Scientist: The starting design is a 70-residue helical minibinder against an acetyltransferase of the GNAT family.

The target sequence is: MRKPKGNSVRIVRLSTSNDEAIRLLQEYYEAVCVVQRDTPEAIQGIIDDPFSAVWLAYLEEKAVGCVVLRKLASIPFAGECKRLYVQPAARGNGIANNLLEVQEDFARTKGLRWIYLDSYDDLKAAIALYLQRGYVSCARYNDNPQATVFLRKYIGSRS

The starting binder is: GPTPEQRRMLAEFRRLAARITAAAREEESEDRADIARLAGVHLGEIEENLAGLTRKKLEAYIRFLEIALQ

A model of the two together, with the target as the first chain:
């Protein structure tokens, strides 16, 4: 019997880069065929930025997923969702949705009003999830030559 | 405790926060008022851990308000 998501999945915001994060990012780069990969210095820079963050998701004490929020310099009050990844064996447990929820809550608390992302057509499951979470299409906002889909979500608070 | 540079950067953040608060009232802007509230939250974060904040982290807080005032 599967435990409730809140009891079986633990999401941790990193205070420093670690081997688990590096390994999951490498898996993401290979799975998505990413050309522009993050250096260790860039990852630590994201962790150190108060408007950016890296999260790991743990299932049964094993790191099985990640997501990055990077503050966009080019768009005021906006962050960029990057590197959303869950290991194939861990899928079906709502982990990707939980990672996006924590990322959105963090971004809103820090005063960001938008989260942007790019993707490409073949990533159908990820795109479906973004749309379910209220992302909508937007114009190209970056120079990523691999991207064919651009989405954003307004996360500004009214309360 | 906090270094002289950390204290100087906190003072700069406070000046920017005061400016955004004043702008929010003068303009009667909902967006400006929200940013002014967030500046208060950020100020609390800075004050609680000033000695542990690097120059880069303090610059990020300051830059956020600088952009908001443009």
């Amino acid at each position: 019997m599967r435990k409730p998501k809140g009891n079986s999945v633990r999401i941790v915001r990193l205070s420093t880069s670690n081997d688990e994060a590096i390994r999951l990012l490498q898996e993401y780069y290979e799975a998505v065929c990413v050309v522009q990969r993050d250096t260790p210095e860039a990852i630590q820079g994201i962790i150190d930025d108060p408007f950016s963050a890296v999260w790991l998701a743990y299932l049964e004490e094993k790191a099985v997923g990640c997501v990055v929020l990077r503050k966009l310099a080019s768009i005021p009050f906006a962050g960029e969702c990057k590197r959303l990844y869950v290991q194939p064996a861990a899928r079906g447990n709502g982990i990707a949705n939980n990672l996006l929820e924590v990322q959105e809550d963090f971004a809103r608390t820090k005063g960001l009003r938008w989260i942007y992302l790019d993707s490409y057509d073949d990533l159908k499951a990820a795109i479906a999830l973004y749309l379910q979470r209220g992302y909508v299409s937007c114009a190209r906002y970056n120079d990523n030559p691999q991207a064919t889909v651009f989405l954003r979500k307004y996360i500004g608070s009214r309360s | 405790g906090p270094t002289p540079e950390q204290r100087r950067m906190l003072a700069e953040f406070r000046r920017l926060a005061a400016r955004i608060t004043a702008a929010a009232r003068e303009e009667e802007s909902e967006d400006r008022a929200d940013i002014a509230r967030l500046a208060g939250v950020h100020l609390g974060e800075i004050e609680e851990n000033l000695a542990g904040l690097t120059r880069k982290k303090l610059e990020a807080y300051i830059r956020f308000l600088e952009i908001a005032l443009q």

How does it sit?

Colleague: Every structure and outcome here is computed by prediction, and none is measured. Binder helices 2 and 3 lie across several target loops. On helix 3, A60, Y61 and F64 gather around target F51, while I67 and A68 reach target P76 and F77. On helix 2, H42 and E45 hold target K110. In a binder loop, D31 pairs with target R113.

Scientist: The first mutation is I67D, where isoleucine rests against target P76. What happens?

Colleague: It comes out ahead in the prediction and becomes the baseline. Aspartate touches the same proline, so the contacts don't explain the gain.

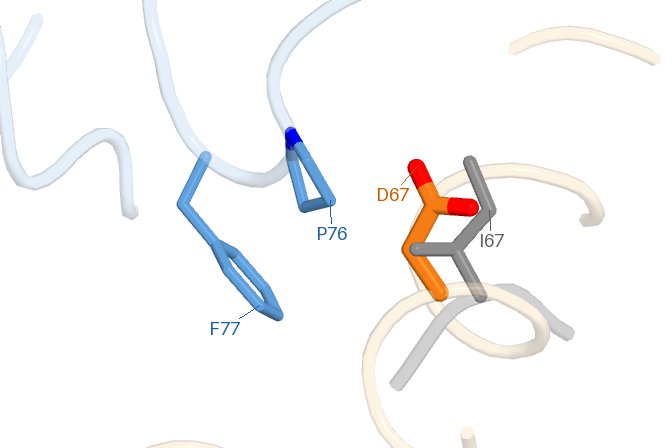
I67D beside target P76 and F77, with the old side chain gray, the new one orange and target residues blue. Only one of the repeated predictions is pictured each time, with dashes for its possible hydrogen bonds; the description keeps to bonds found in a majority of the models.

Scientist: What about H42Y with A60S? The histidine touches target F51 and hydrogen-bonds to the target K110 backbone; the alanine meets target P50 and F51.

Colleague: This design comes out far ahead, and both mutations carry forward. Those contacts persist, and serine adds a hydrogen bond to target D49, though binder L38 and E45 lose their partners. A larger ring or the new bond may help, but neither mutation is isolated.

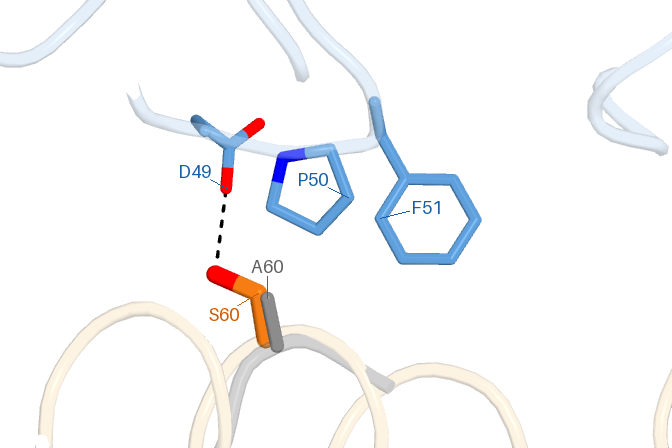
A60S with target D49, P50 and F51.

Scientist: And L16F, in helix 1, where leucine has no lasting target contact?

Colleague: The prediction puts it ahead, so it joins the baseline. Phenylalanine also stays off the target, and may act by adjusting how the helices fit together. Binder L38 and E45 regain target G111 and K110, and binder F64 reaches target K71. Meanwhile, binder I35, S60 and D67 let go of target F77, D49 and P76, respectively.

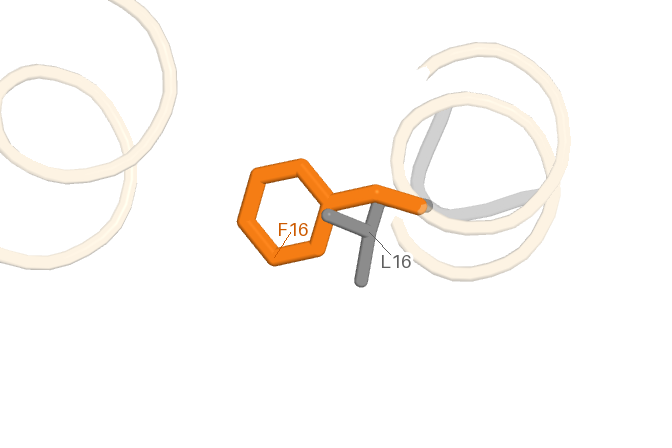
L16F, with the old binder laid onto the new pose and no target residue near enough to draw.

Scientist: How do D31E and A68L fare together? The aspartate now pairs with target R158, and the alanine touches target F77.

Colleague: They come out far behind and are dropped. The binder sits differently, with glutamate against target Y154 and leucine against target W114 and R152. The pair may disfavor the original placement, but this design cannot separate their effects.

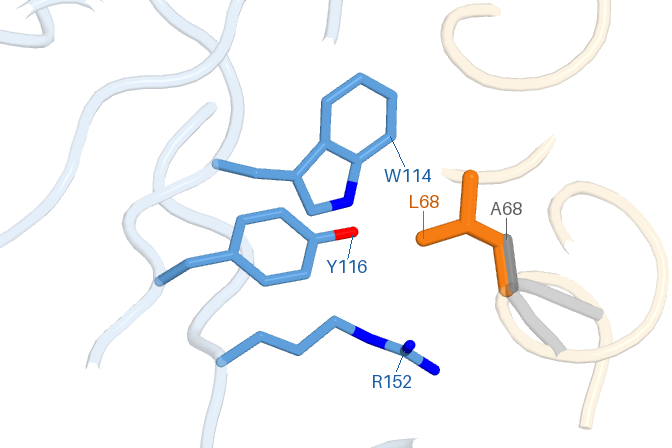
A68L with target W114, Y116 and R152, the old binder laid onto the new pose.

Scientist: Take F64V with D67I. The phenylalanine nestles among target F51, K71, F77, G111 and L112, and the aspartate touches target F77.

Colleague: That comes out behind, so the baseline stands. Valine reaches only target F51 and F77, and isoleucine meets target P76. Binder L38 shifts from target G111 to F77, and binder D34 and S60 gain polar contacts. Valine probably fills too little of the ring's space, though the second mutation clouds that reading.

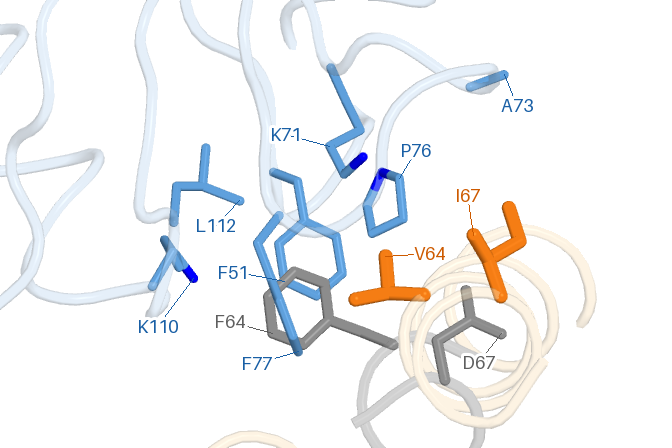
F64V and D67I among target F51, K71, A73, P76, F77, K110 and L112.

Scientist: What does A68L do alone, replacing the alanine against target F77?

Colleague: It comes out about level and isn't kept. Leucine touches the same ring, so there seems to be room for extra bulk but little reward.

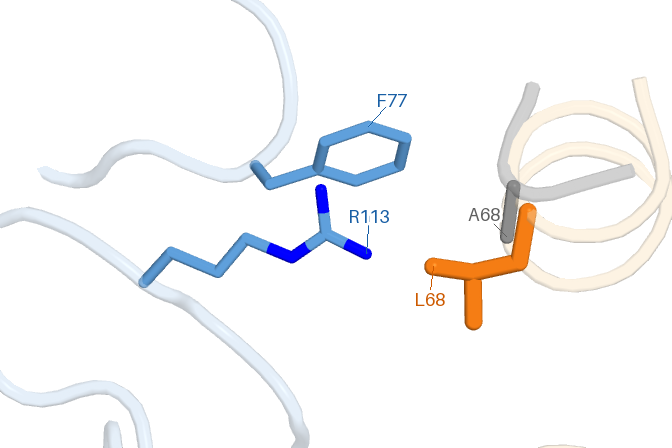
A68L near target F77 and R113.

Scientist: In helix 2, binder D34 forms a salt bridge with target R158. What about D34E?

Colleague: The prediction is essentially unchanged, and aspartate stays. Glutamate finds no regular partner, which suggests that this bridge contributes little to this baseline.

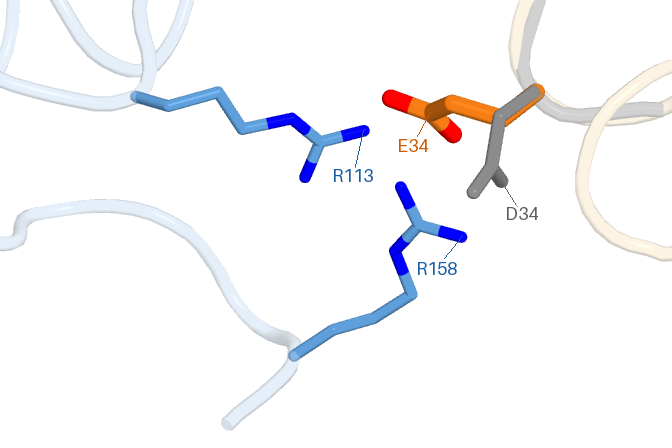
D34E near target R113 and R158.

Scientist: Farther along that helix, E45Y replaces the glutamate paired with target K110. How does it do?

Colleague: It comes out far behind and is set aside. The binder cannot be placed reliably, so there are no new contacts to read. Neutral tyrosine cannot form a salt bridge, and losing that attraction is a plausible cause.

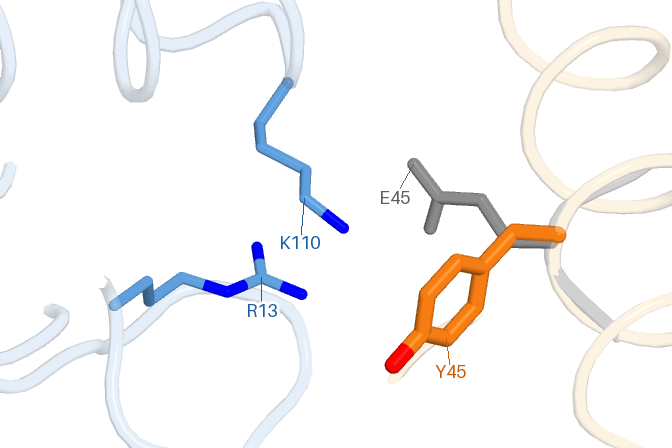
E45Y laid onto the earlier design's pose, with target R13 and K110.

Scientist: And E45W with Y61R? The glutamate has that same partner, while the tyrosine lies against target P50 and F51.

Colleague: This design also falls far behind in the prediction, leaving the baseline alone. Its placement is uncertain too. Removing the acid or trading an aromatic ring for a positive charge could each be responsible.

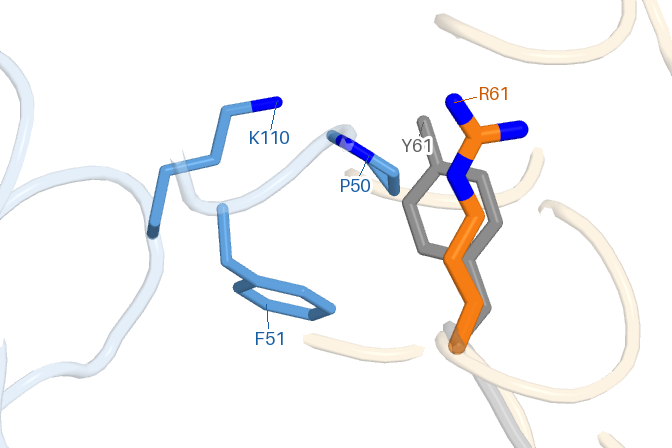
Y61R laid onto the earlier design's pose, with target P50, F51 and K110.

Scientist: Binder L38, in helix 2, leans on target G111. What follows from L38V?

Colleague: Valine comes out far behind, so leucine stays. Valine still touches the glycine, while binder V41 gains target T109 and binder K57 loses target D48. Glycine has no side chain to meet a partner halfway, so a shorter residue may force the binder to shift. Valine also tends to suit helices less well.

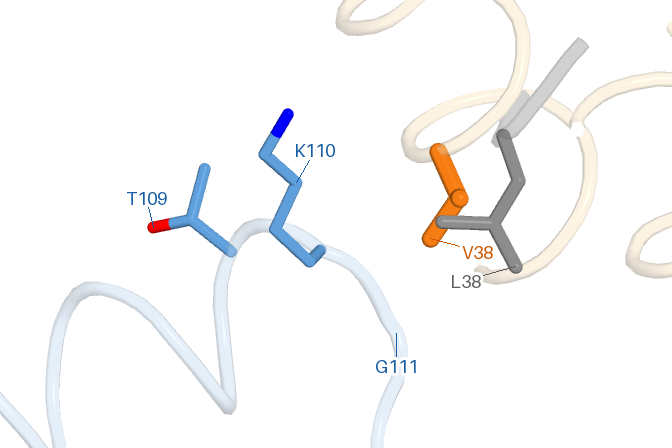
L38V with target T109, K110 and G111.

Scientist: Suppose D31E and D34E come together. Both aspartates pair with target R158.

Colleague: The pair comes out behind and isn't adopted. Neither glutamate holds a target contact, although binder E45 now also rests against target K110. Since D34E alone is level, the cost seems to come from D31E or from lengthening both. Keeping the charge apparently isn't enough.

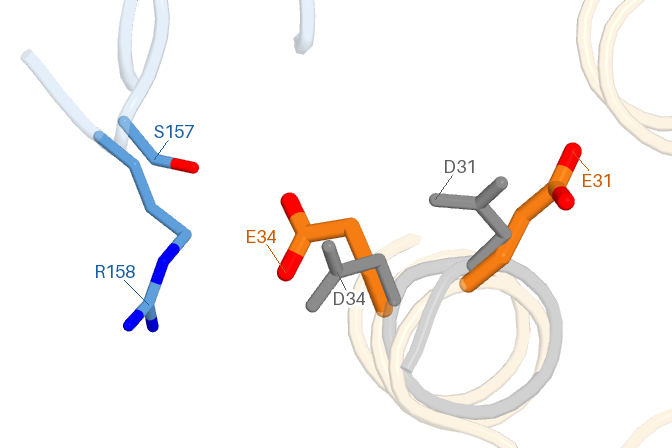
D34E and D31E near target S157 and R158.

Scientist: What if S60A and D67I restore two starting residues? The serine touches target P50 and F51, and the aspartate target F77.

Colleague: It's roughly a tie in the prediction, and the baseline holds. Alanine keeps only target P50, and isoleucine meets target F77. Neither polar group looks essential here, unless the two effects cancel.

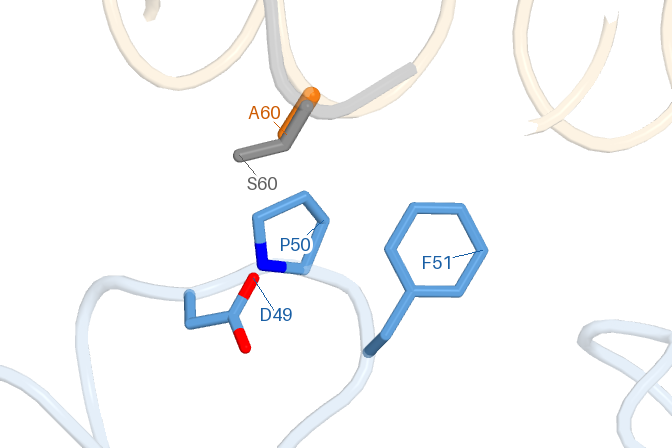
S60A with target D49, P50 and F51.

Scientist: From those same residues and contacts, how about S60H with D67I?

Colleague: That design comes out far behind and is discarded. Histidine still touches target P50 and F51, and isoleucine target F77. Only position 60 differs from the previous design, which singles out histidine. Its ring is probably too large for a spot so close to the target loop.

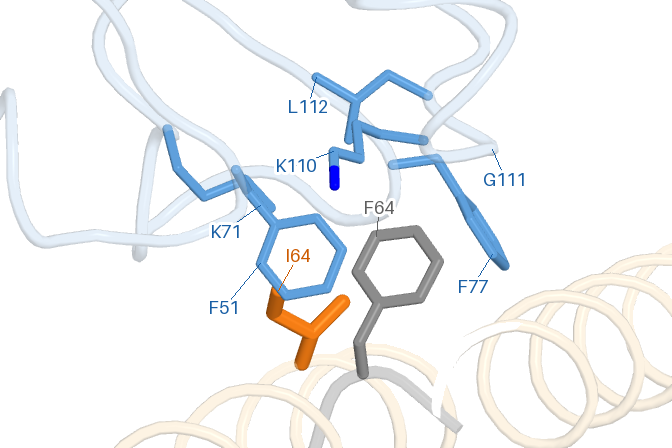
F64I, the mutation asked about next, among target F51, K71, F77, K110, G111 and L112.

Scientist: So what does F64I do alone, replacing the ring among target F51, K71, F77, G111 and L112?

Colleague: It comes out far behind, and phenylalanine stays. No dependable placement emerges. Isoleucine is hydrophobic too, so the site probably needs the ring's reach and flat shape. The contacts don't explain why the valine design loses less.

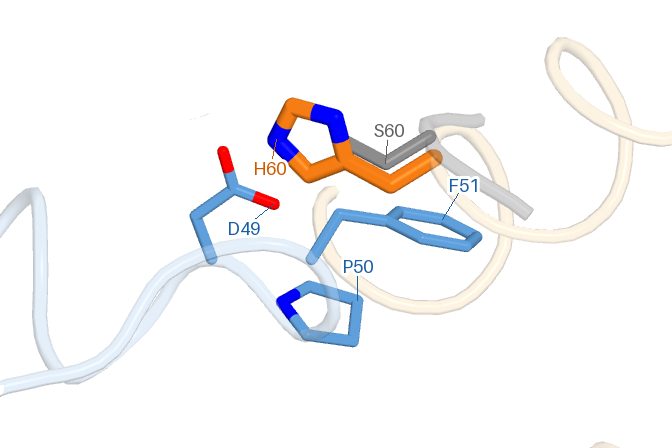
S60H, from the preceding design, with target D49, P50 and F51.

Scientist: Consider E30P with A68L. The loop glutamate has a salt bridge and a backbone hydrogen bond to target R158, and the alanine touches target F77.

Colleague: Together they come out ahead and form the new baseline. Proline makes no lasting target contact, and leucine keeps target F77. Binder D31 and D34 now both pair with target R113. A68L alone is level, which points to proline or the combination; a stiffer loop may aim the aspartates at that arginine.

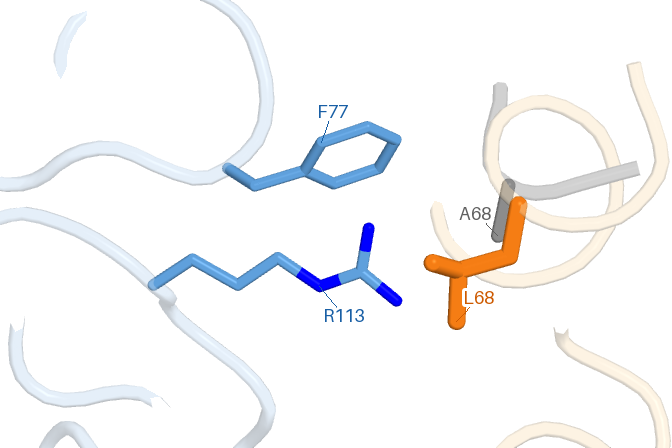
A68L beside target F77 and R113.

Scientist: What about F64Q with D67M? The phenylalanine still sits among target F51, K71, F77, G111 and L112, with the aspartate against target F77.

Colleague: The prediction leaves them far behind, and neither is kept. Glutamine reaches only target F51 and F77, while methionine touches target P76 and F77. A polar amide likely replaces the ring poorly, though methionine's share is unknown.

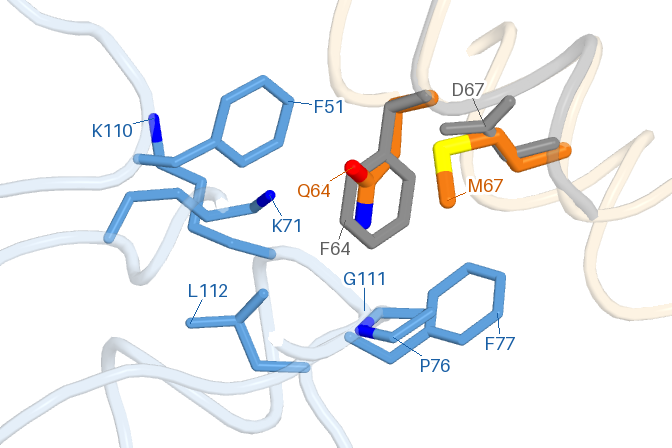
F64Q and D67M among target F51, K71, P76, F77, K110, G111 and L112.

Scientist: Binder Y42 lies against target F51 and hydrogen-bonds to the target K110 backbone. How does Y42R fare?

Colleague: It comes out far behind, so tyrosine remains. Arginine keeps the hydrogen bond but loses target F51. Binder E45 also stops resting against target K110, and binder K57 loses target D48. The aromatic contact seems important, and a positive charge near the target lysine may add to the cost.

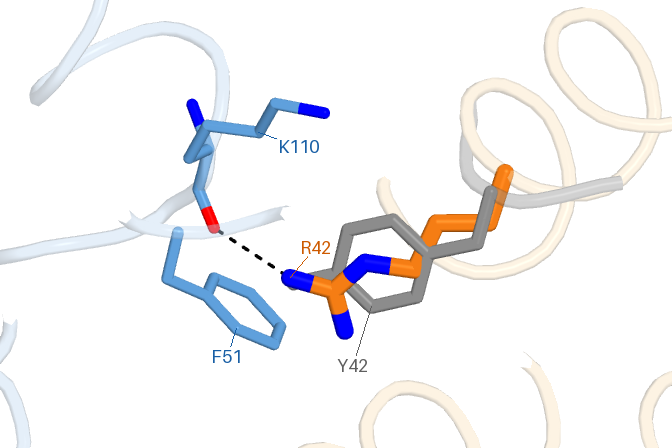
Y42R with target F51 and K110.

Scientist: And F64I on the present baseline, where the ring has the same target neighbors as before?

Colleague: Again it lands far behind in the prediction and is dropped. The binder has no reliable placement, suggesting that E30P and A68L cannot make up for the missing ring.

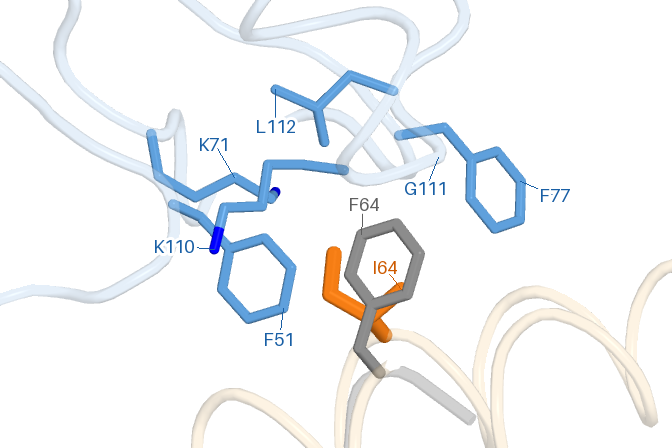
F64I with target F51, K71, F77, K110, G111 and L112.

Scientist: Binder D34 now pairs with target R113. What does D34N do?

Colleague: It comes out behind, and aspartate stays. Asparagine holds no target contact, and binder D31 loses its bridge to target R113 as well. The amide is similar in size but neutral, so charge probably matters here, perhaps with the two acids holding the arginine together.

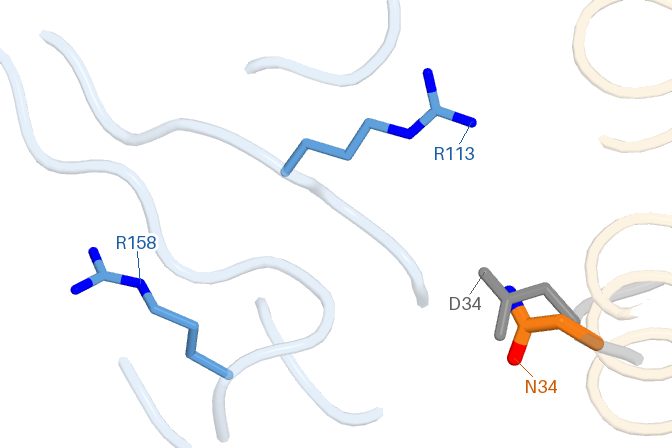
D34N near target R113 and R158.

Scientist: Which design is best overall?

Colleague: The one carrying L16F, E30P, H42Y, A60S, I67D and A68L. It comes out far ahead of the start in the prediction, with a confidently modelled interface.

Its sequence is: GPTPEQRRMLAEFRRFAARITAAAREEESPDRADIARLAGVYLGEIEENLAGLTRKKLESYIRFLEDLLQ

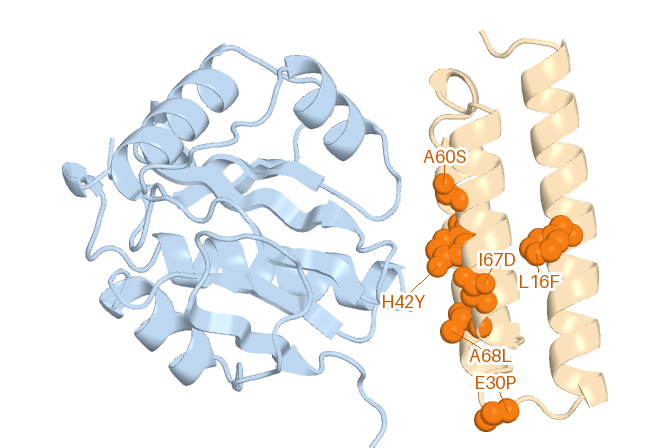
The whole final complex, with the target pale blue, the binder pale orange and side chains that differ from the start as orange spheres.

Scientist: So what does this target want from a binder?

Colleague: The predictions favor aromatic side chains around target F51. Binder F64 spans from there to target F77, and binder Y42 combines ring contact with a backbone hydrogen bond. Binder Y61 covers target P50 and F51, though it is never changed alone. Beside it, position 60 does best small, as serine or alanine, and position 38 favors leucine against target G111.

Around that core they favor acids: binder E45 facing target K110, and binder D31 and D34 facing target R113. Binder F16 and P30 may help indirectly, while positions 67 and 68 are more tolerant.

The predictions argue against smaller or polar replacements at binder position 64, histidine's bulk at 60, valine at 38, arginine at 42, an aromatic at 45, a neutral amide at 34, and lengthening the acids at 31 and 34 together.